Scientist: The target is Inclusion body protein, and this site poses a mixed chemical problem: hydrophobic side chains on its strands lie among charged and polar groups, which give up water when covered. How should a 67-residue minibinder meet both?

The target sequence is: MNVKSSNSITDVIIVIDTDTLINDFKDVDVSKDKDTPTGVSHKYSYMVVRDSLAIHGNGGADLNIKSHVGDVVRIAGVSASDNFDSSVLIYNLKQYGGEEVFSNPHFKKYTRSSMMPKKDKMFPVGYEDQDYWFMLVDITGKGTENYGICFAVYNRPQNGEQSLFGYFYWDPTITVVN

The starting binder is: GERLTVTYAGIDWIVVNEVRRGNNTLLIFKPLDPEYELELLIYFIRRKDDGSLRIFIFFTPPDRSDR

Predicted starting complex, target first:
């Protein structure tokens, strides 16, 4: 565990519009090799932070945030259907160039008792163990860098389990300032 | 106009940003009460071909026990 008692955690949610992506690529030979993902346009990706940390472009395909060296960024990926029909797994962050803004990623799964509406009515809510998967990076520098963010898309046929649709990436520009 | 406000998970929220791409609209909210400043609420709204809307809500409550 990397304990940074004076540093904060910044949550980033990456929403991927997997329905549009799957439709656009259904007749394309997409990568089935996680080490050579298919590059895609930025239009499928929405990166969101809480308002107090956003400088510009919140919800966009490029990220400009307020943070400090030593802070931890916790990145969660989710499909635009909340992983119900098609789902996404963020599985890598590749750095380009010589300067770093983020450390190499590591990955962590948490199980937490979290709010869940009850089966027969929404309120009062219940609490159920739920699993959370994050890509975690430390902020190691300030500035602007291009990263390749790699994600897997899984699709569910009408009467079956989800199966791999393909491996993809896009290359956001990410800026960290104080 | 007035900015959209909603109540979700017992918290009052106000929209602070909107991203539109084709049939998709992402709304980003902040809590009105600063006690909840670590929470994040997003509505992802998709217009379907028949004109109906699908709305997906993403809410990430804070968890300070992991620090």
């Amino acid at each position: 565990m990397n304990v940074k008692s004076s540093n904060s955690i910044t949550d980033v949610i990456i929403v991927i519009d997997t329905d549009t992506l799957i439709n656009d690529f259904k007749d394309v030979d997409v990568s089935k090799d996680k080490d050579t993902p298919t590059g895609v346009s930025h239009k499928y990706s929405y990166m969101v932070v809480r308002d107090s940390l956003a400088i510009h472009g919140n919800g966009g395909a490029d990220l400009n945030i307020k943070s400090h060296v030593g802070d931890v960024v916790r990145i969660a990926g989710v499909s635009a259907s909340d992983n119900f029909d098609s789902s996404v797994l963020i599985y890598n962050l590749k750095q380009y160039g010589g300067e770093e803004v983020f450390s190499n990623p590591h990955f962590k799964k948490y199980t937490r008792s979290s709010m869940m509406p009850k089966k027969d009515k929404m309120f009062p809510v219940g609490y159920e163990d739920q699993d959370y998967w994050f890509m975690l990076v430390d902020i190691t520098g300030k500035g602007t860098e291009n990263y390749g963010i790699c994600f897997a898309v899984y699709n569910r046929p009408q009467n079956g389990e989800q199966s791999l649709f393909g491996y993809f990436y896009w290359d956001p520009t990410i800026t960290v300032v104080n | 106009g007035e900015r959209l406000t909603v109540t979700y998970a017992g918290i009052d929220w106000i929209v602070v940003n909107e991203v539109r791409r084709g049939n998709n609209t992402l709304l980003i909210f902040k809590p009105l009460d600063p006690e909840y400043e670590l929470e994040l609420l997003i509505y992802f709204i998709r217009r379907k071909d028949d004109g109906s809307l699908r709305i997906f809500i993403f809410f990430t409550p804070p968890d300070r026990s992991d620090r």

Colleague: We can judge each design against the running best, initially that starting binder. All structures and binding changes here are computed, and none is confirmed by measurement.

Scientist: How would binding shift if the binder took on R21F?

Colleague: It would likely weaken sharply, so the start stays. R21, on the binder's second strand, hydrogen-bonds to the backbone of target H42, K43 and S45 and rests against K43 and Y46. A phenylalanine ring cannot make those bonds, a plausible cause, though the variant has no reliable pose to inspect.

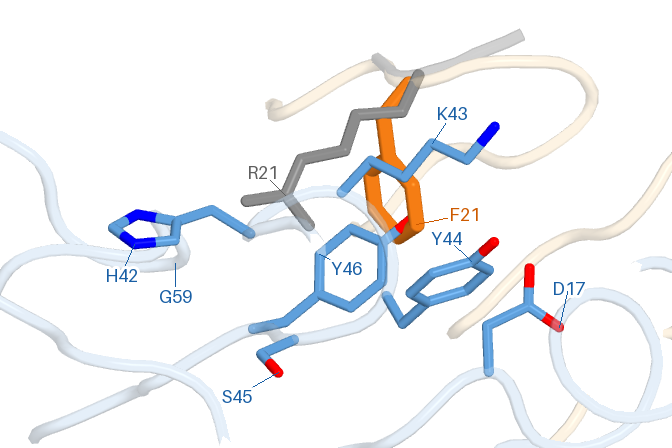
R21F is laid onto the earlier pose near target H42, K43, S45 and Y46, with the old side chain gray, the new orange and target residues blue. Only one of the repeated predictions is pictured each time, with dashes for its possible hydrogen bonds; the description keeps to bonds found in a majority of the models.

Scientist: Is it true that K48L, F56R and R64P would leave binding unaffected?

Colleague: No, predicted binding rises, and all three carry forward. On the fifth strand, binder F56 lies against target A80 and S81, whereas R56 meets S81 and D82, whose negative charge may suit it. Binder R54 also gains contact with target S81 and a hydrogen bond to the A80 backbone. Binder positions 48 and 64 have no steady contact, but the credit cannot be divided.

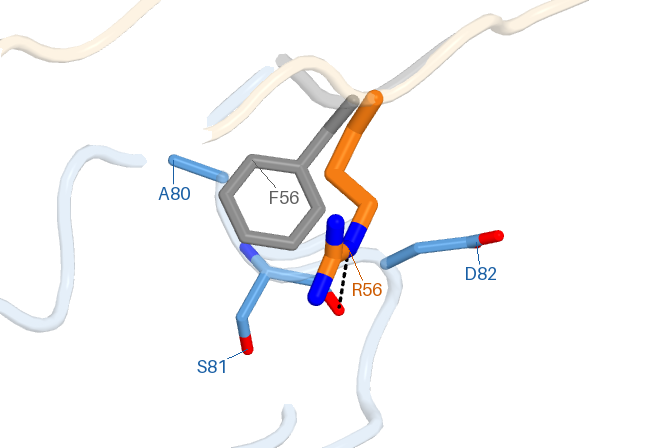
F56R is shown with target A80, S81 and D82.

Scientist: How does a design with R54K and S65E compare with the running best?

Colleague: Its predicted affinity falls short, so neither swap stays. Binder K54 keeps the salt bridge to target D19 and adds one to D85, but loses arginine's contacts with A80 and S81. Binder position 65 grazes target R112 either way, while binder I42 and T60 leave target I13. The extra charge pair apparently fails to repay these losses.

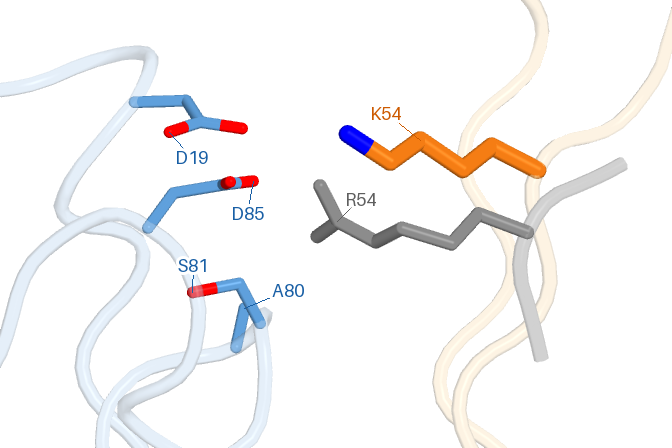
R54K is shown with target D19, A80, S81 and D85.

Scientist: Is F44Y good or bad news for binding?

Colleague: Bad news: predicted binding suffers, and F44 stays. This fourth-strand binder residue sits against target V15, Y46 and A80. Tyrosine adds a hydrogen bond to target D17 but leaves V15, and binder N24 and R54 each lose a hydrogen bond. Accommodating the hydroxyl may disturb the surrounding fit.

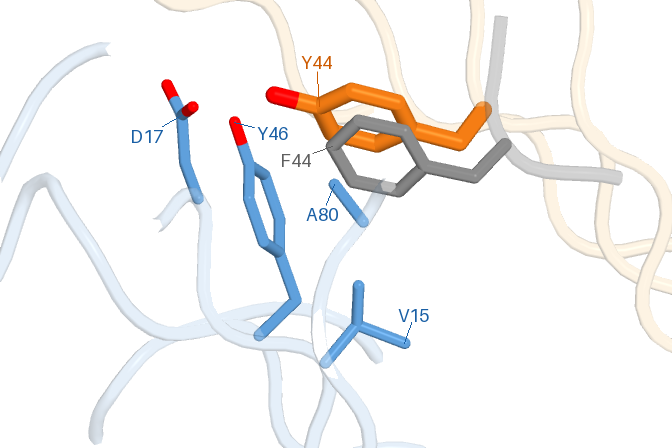
F44Y is shown with target V15, D17, Y46 and A80.

Scientist: With E39F and S65D, does the binder hold on as well as before?

Colleague: Yes, and the prediction is even better, so both are kept. Both are loop swaps with only glancing contacts: binder position 39 stays near target R50, and 65 shifts from target R112 to I9. The backbone of binder R67 gains a hydrogen bond to target Y110, so the tail may settle better, though neither swap is isolated.

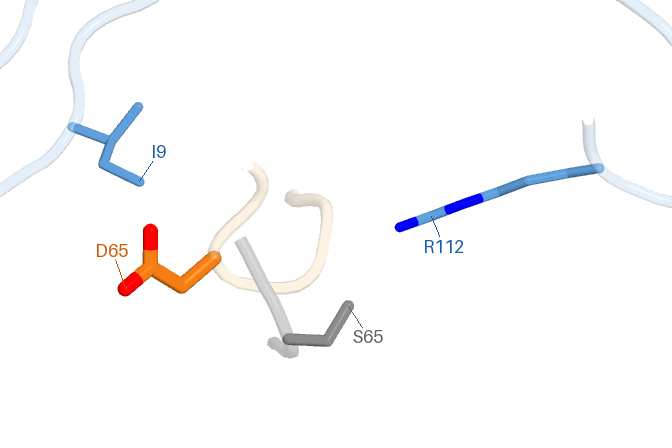
S65D is shown with target I9 and R112.

Scientist: How would binding shift with T60F?

Colleague: It would probably strengthen, and F60 joins the running best. On the binder's fifth strand, both residues touch target I13, but a large nonpolar ring plausibly covers that isoleucine better than a small, polar threonine. Binder L26 also gains contact with target V15. Binder R54 loses its bond to target A80, so that bond looks dispensable.

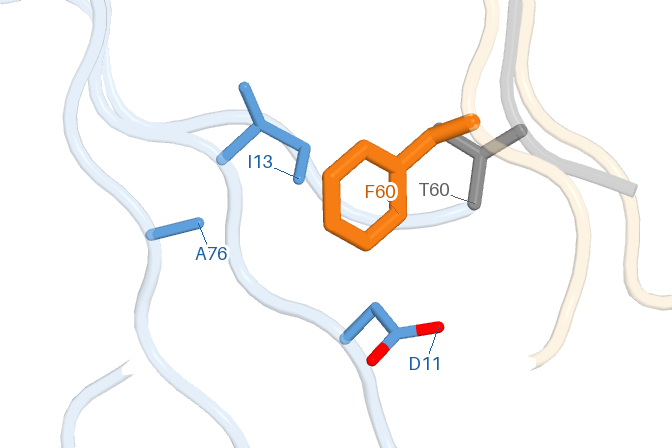
T60F is shown with target D11, I13 and A76.

Scientist: Is it true that N17R, R56Y and F60N would leave binding unaffected?

Colleague: No, binding is expected to drop, and all three are discarded. Binder R17 retains the hydrogen bond to target N58's backbone, while binder Y56 trades target D82 for A80 and S81. Binder N60 bonds to target D11 but puts a polar amide against I13. Poorer hydrophobic cover could contribute, as could leaving D82.

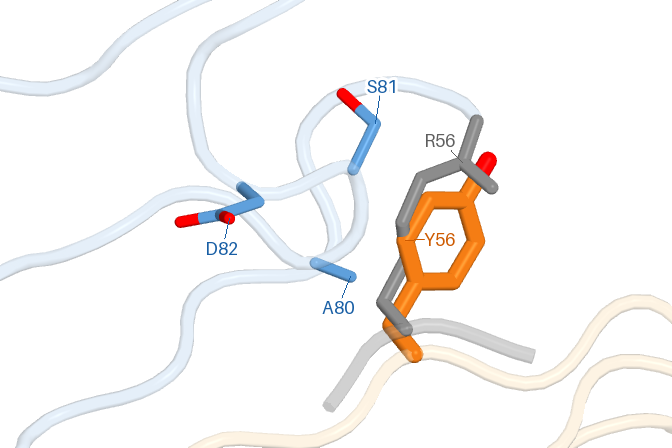
R56Y is shown with target A80, S81 and D82.

Scientist: How does the design with V19F and L26F compare in affinity?

Colleague: It is predicted to fall far short of the running best, which stands. Binder V19 fits against target Y46 and G59, and binder L26, on the next strand, against V15, Y46 and V48. Two rings may overcrowd this shared patch, but no dependable pose shows that.

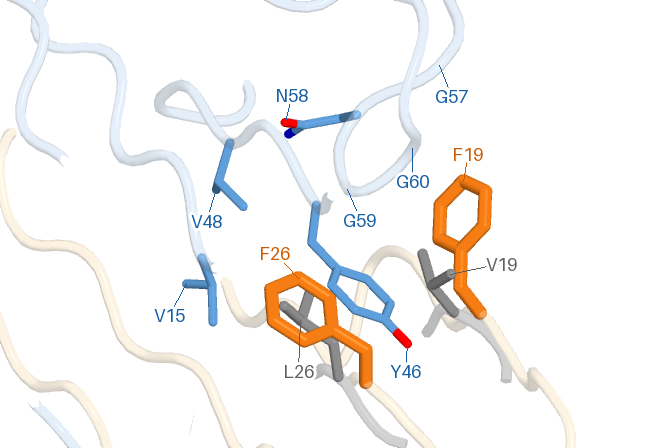
V19F and L26F are shown with target V15, Y46, V48 and G59.

Scientist: Is R21E good or bad news?

Colleague: Bad news for modelled binding, so R21 remains. Glutamate still lies along target K43 and Y46, but the hydrogen bonds to the K43 and S45 backbone disappear. Arginine can donate to backbone carbonyls and a carboxylate cannot, which probably explains the decline.

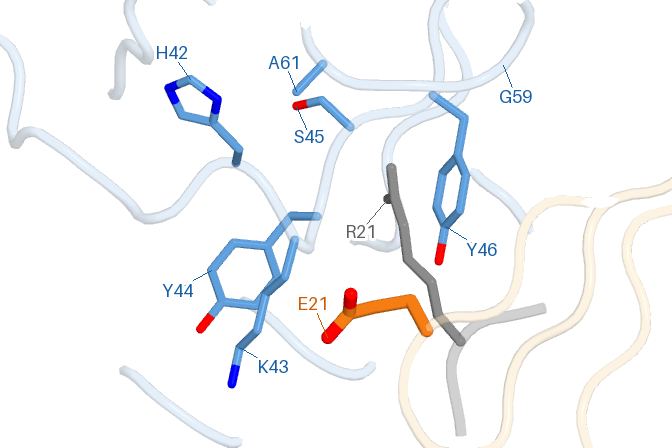
R21E is shown with target K43, S45 and Y46.

Scientist: Does the R21T design hold on as well as the running best?

Colleague: No, it is predicted to hold far less well and is dropped. Threonine also touches target K43 and Y46 without the backbone bonds. All three replacements lack arginine's long-reaching hydrogen-bond donors. Since glutamate does the least harm, charge alone seems an insufficient explanation.

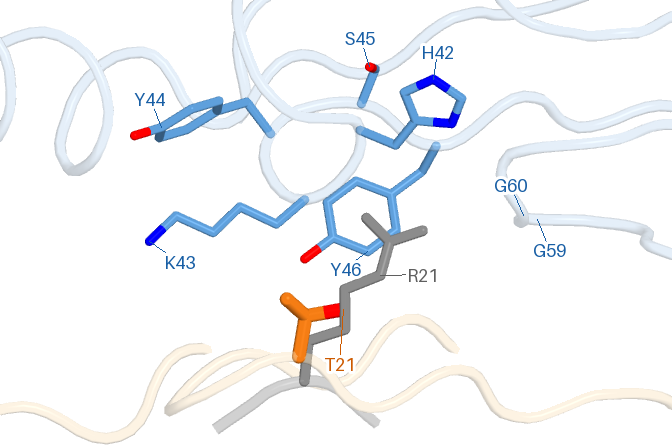
R21T is shown with target K43, S45 and Y46.

Scientist: How would binding shift with V15T and R56Y?

Colleague: It would likely weaken, so neither is kept. Binder position 15 has no lasting target contact before or after. Y56 again exchanges target D82 for A80 and S81, and binder R54 loses its salt bridge to target D19. Arginine seems to suit this acidic edge better than a ring, although position 56 never changes alone.

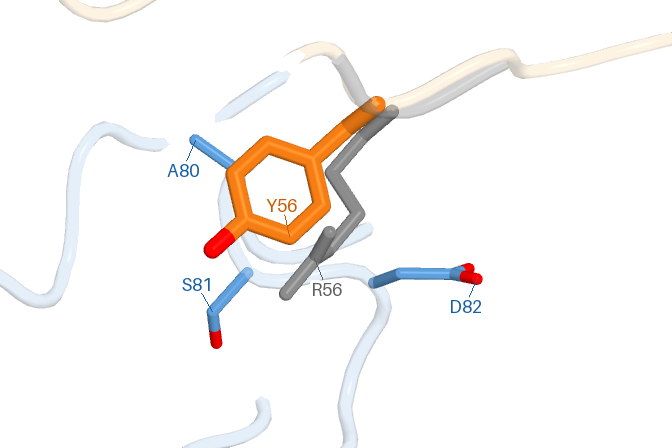
R56Y is shown beside target A80, S81 and D82.

Scientist: Is it true that V19M, E37D and L38K would leave binding unaffected?

Colleague: Yes, predicted binding is essentially unaffected, and the running best stands. Binder M19 keeps valine's contacts with target Y46 and G59. In the binder's loop, D37 gains a salt bridge to target R50 and a hydrogen bond to S52, while K38 only brushes the R50 that leucine rests on. Gains and losses may cancel.

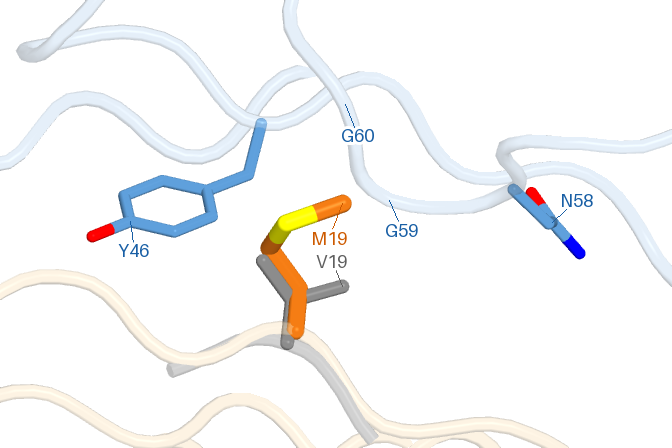
V19M is shown with target Y46, N58, G59 and G60.

Scientist: How does F44N compare with the running best?

Colleague: Its computed affinity falls far short, so F44 stays. Asparagine hydrogen-bonds to target A80's backbone but gives up the ring's contacts with V15, D17 and Y46. Together with tyrosine's milder loss, this suggests that nonpolar coverage matters more here than an added hydrogen bond.

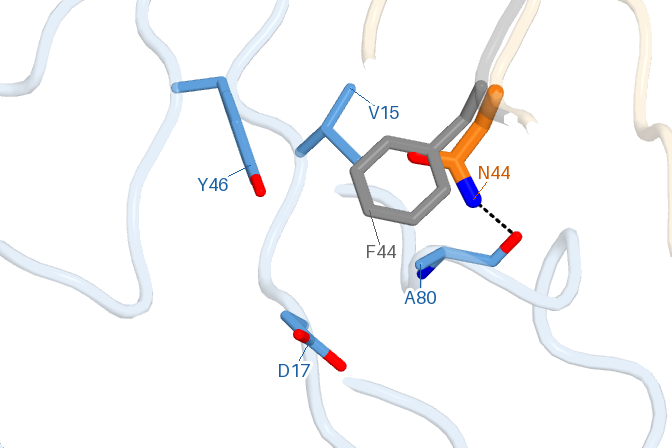
F44N is shown with target V15, D17, Y46 and A80.

Scientist: Are T5R, V16T and D63S good or bad news?

Colleague: Good news: predicted binding rises, and all three carry forward. Binder position 5 has no steady contact, 16 still touches target D51, and 63 only skims the target either way. Elsewhere, binder P64 gains contact with target Y132, and binder D66 and R67 gain hydrogen bonds to target Y132 and Y110 respectively, though binder N17 loses its bond to target N58. A better-seated tail may explain it, but no single swap earns the credit.

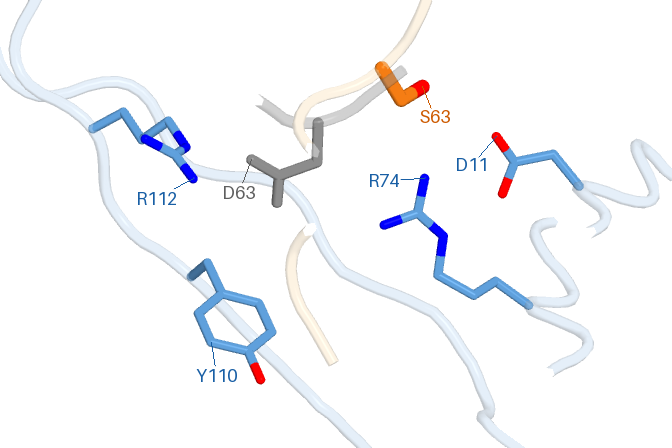
D63S is shown with target D11, R74, Y110 and R112.

Scientist: With E37W, R46N and R67S, does the binder hold on as well?

Colleague: No, its predicted hold is far weaker, and none is kept. Binder W37 leans on target R50 in place of glutamate's hydrogen bond to S52. Binder N46 loses the salt bridge to target D17 and the bond to T20. Binder S67 lets go of target N7, I9 and Y110, and neighboring D66 loses its links to target R74 and R112. Any of these losses could matter.

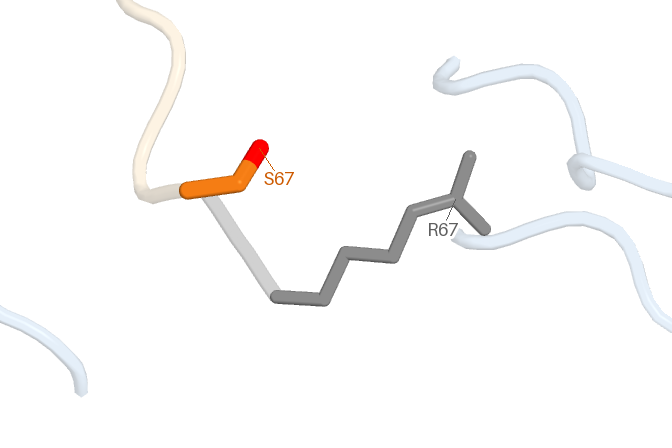
R67S is shown with the old binder laid onto the new pose and no target residue close enough to draw.

Scientist: How would binding shift with F58G?

Colleague: It would likely weaken greatly, so F58 stays. This fifth-strand binder ring covers target V78 and A80, while glycine makes no steady contact. Binder L26 and I42 also lose target V15 and V48 respectively, suggesting that the ring supports packing across the sheet.

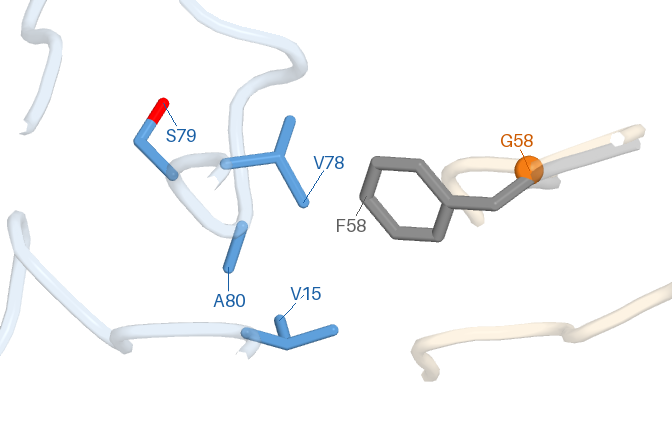
F58G is shown with target V15, V78, S79 and A80.

Scientist: Which design is best overall?

Colleague: The one carrying T5R, V16T, E39F, K48L, F56R, T60F, D63S, R64P and S65D. It is predicted to bind far better than the start, with a confidently modelled interface.

Its sequence is: GERLRVTYAGIDWIVTNEVRRGNNTLLIFKPLDPEYELFLLIYFIRRLDDGSLRIRIFFFPPSPDDR

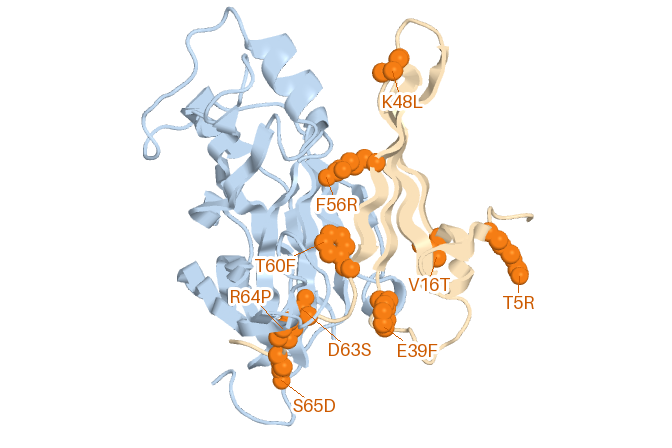
The final complex shows the target in pale blue and the binder in pale orange, with side chains that differ from the start as orange spheres.

Scientist: What does this target want from a binder?

Colleague: The predictions favor a nonpolar sheet face: binder F44 over target V15, Y46 and A80, binder F58 over V78 and A80, and binder F60 over I13. They also favor arginine at binder position 21, bonding to the target backbone around K43 and S45. Single swaps support each of these.

Grouped swaps more tentatively favor non-aromatic hydrophobic residues at binder positions 19 and 26, arginines at 46, 54 and 56 near the target's aspartates, and a tail whose D66 and R67 engage target Y110, R112 and Y132. The predictions argue against replacing binder R21, stripping the side chain from 58, placing rings at both 19 and 26, or trading hydrophobic cover at 44 for a hydrogen bond.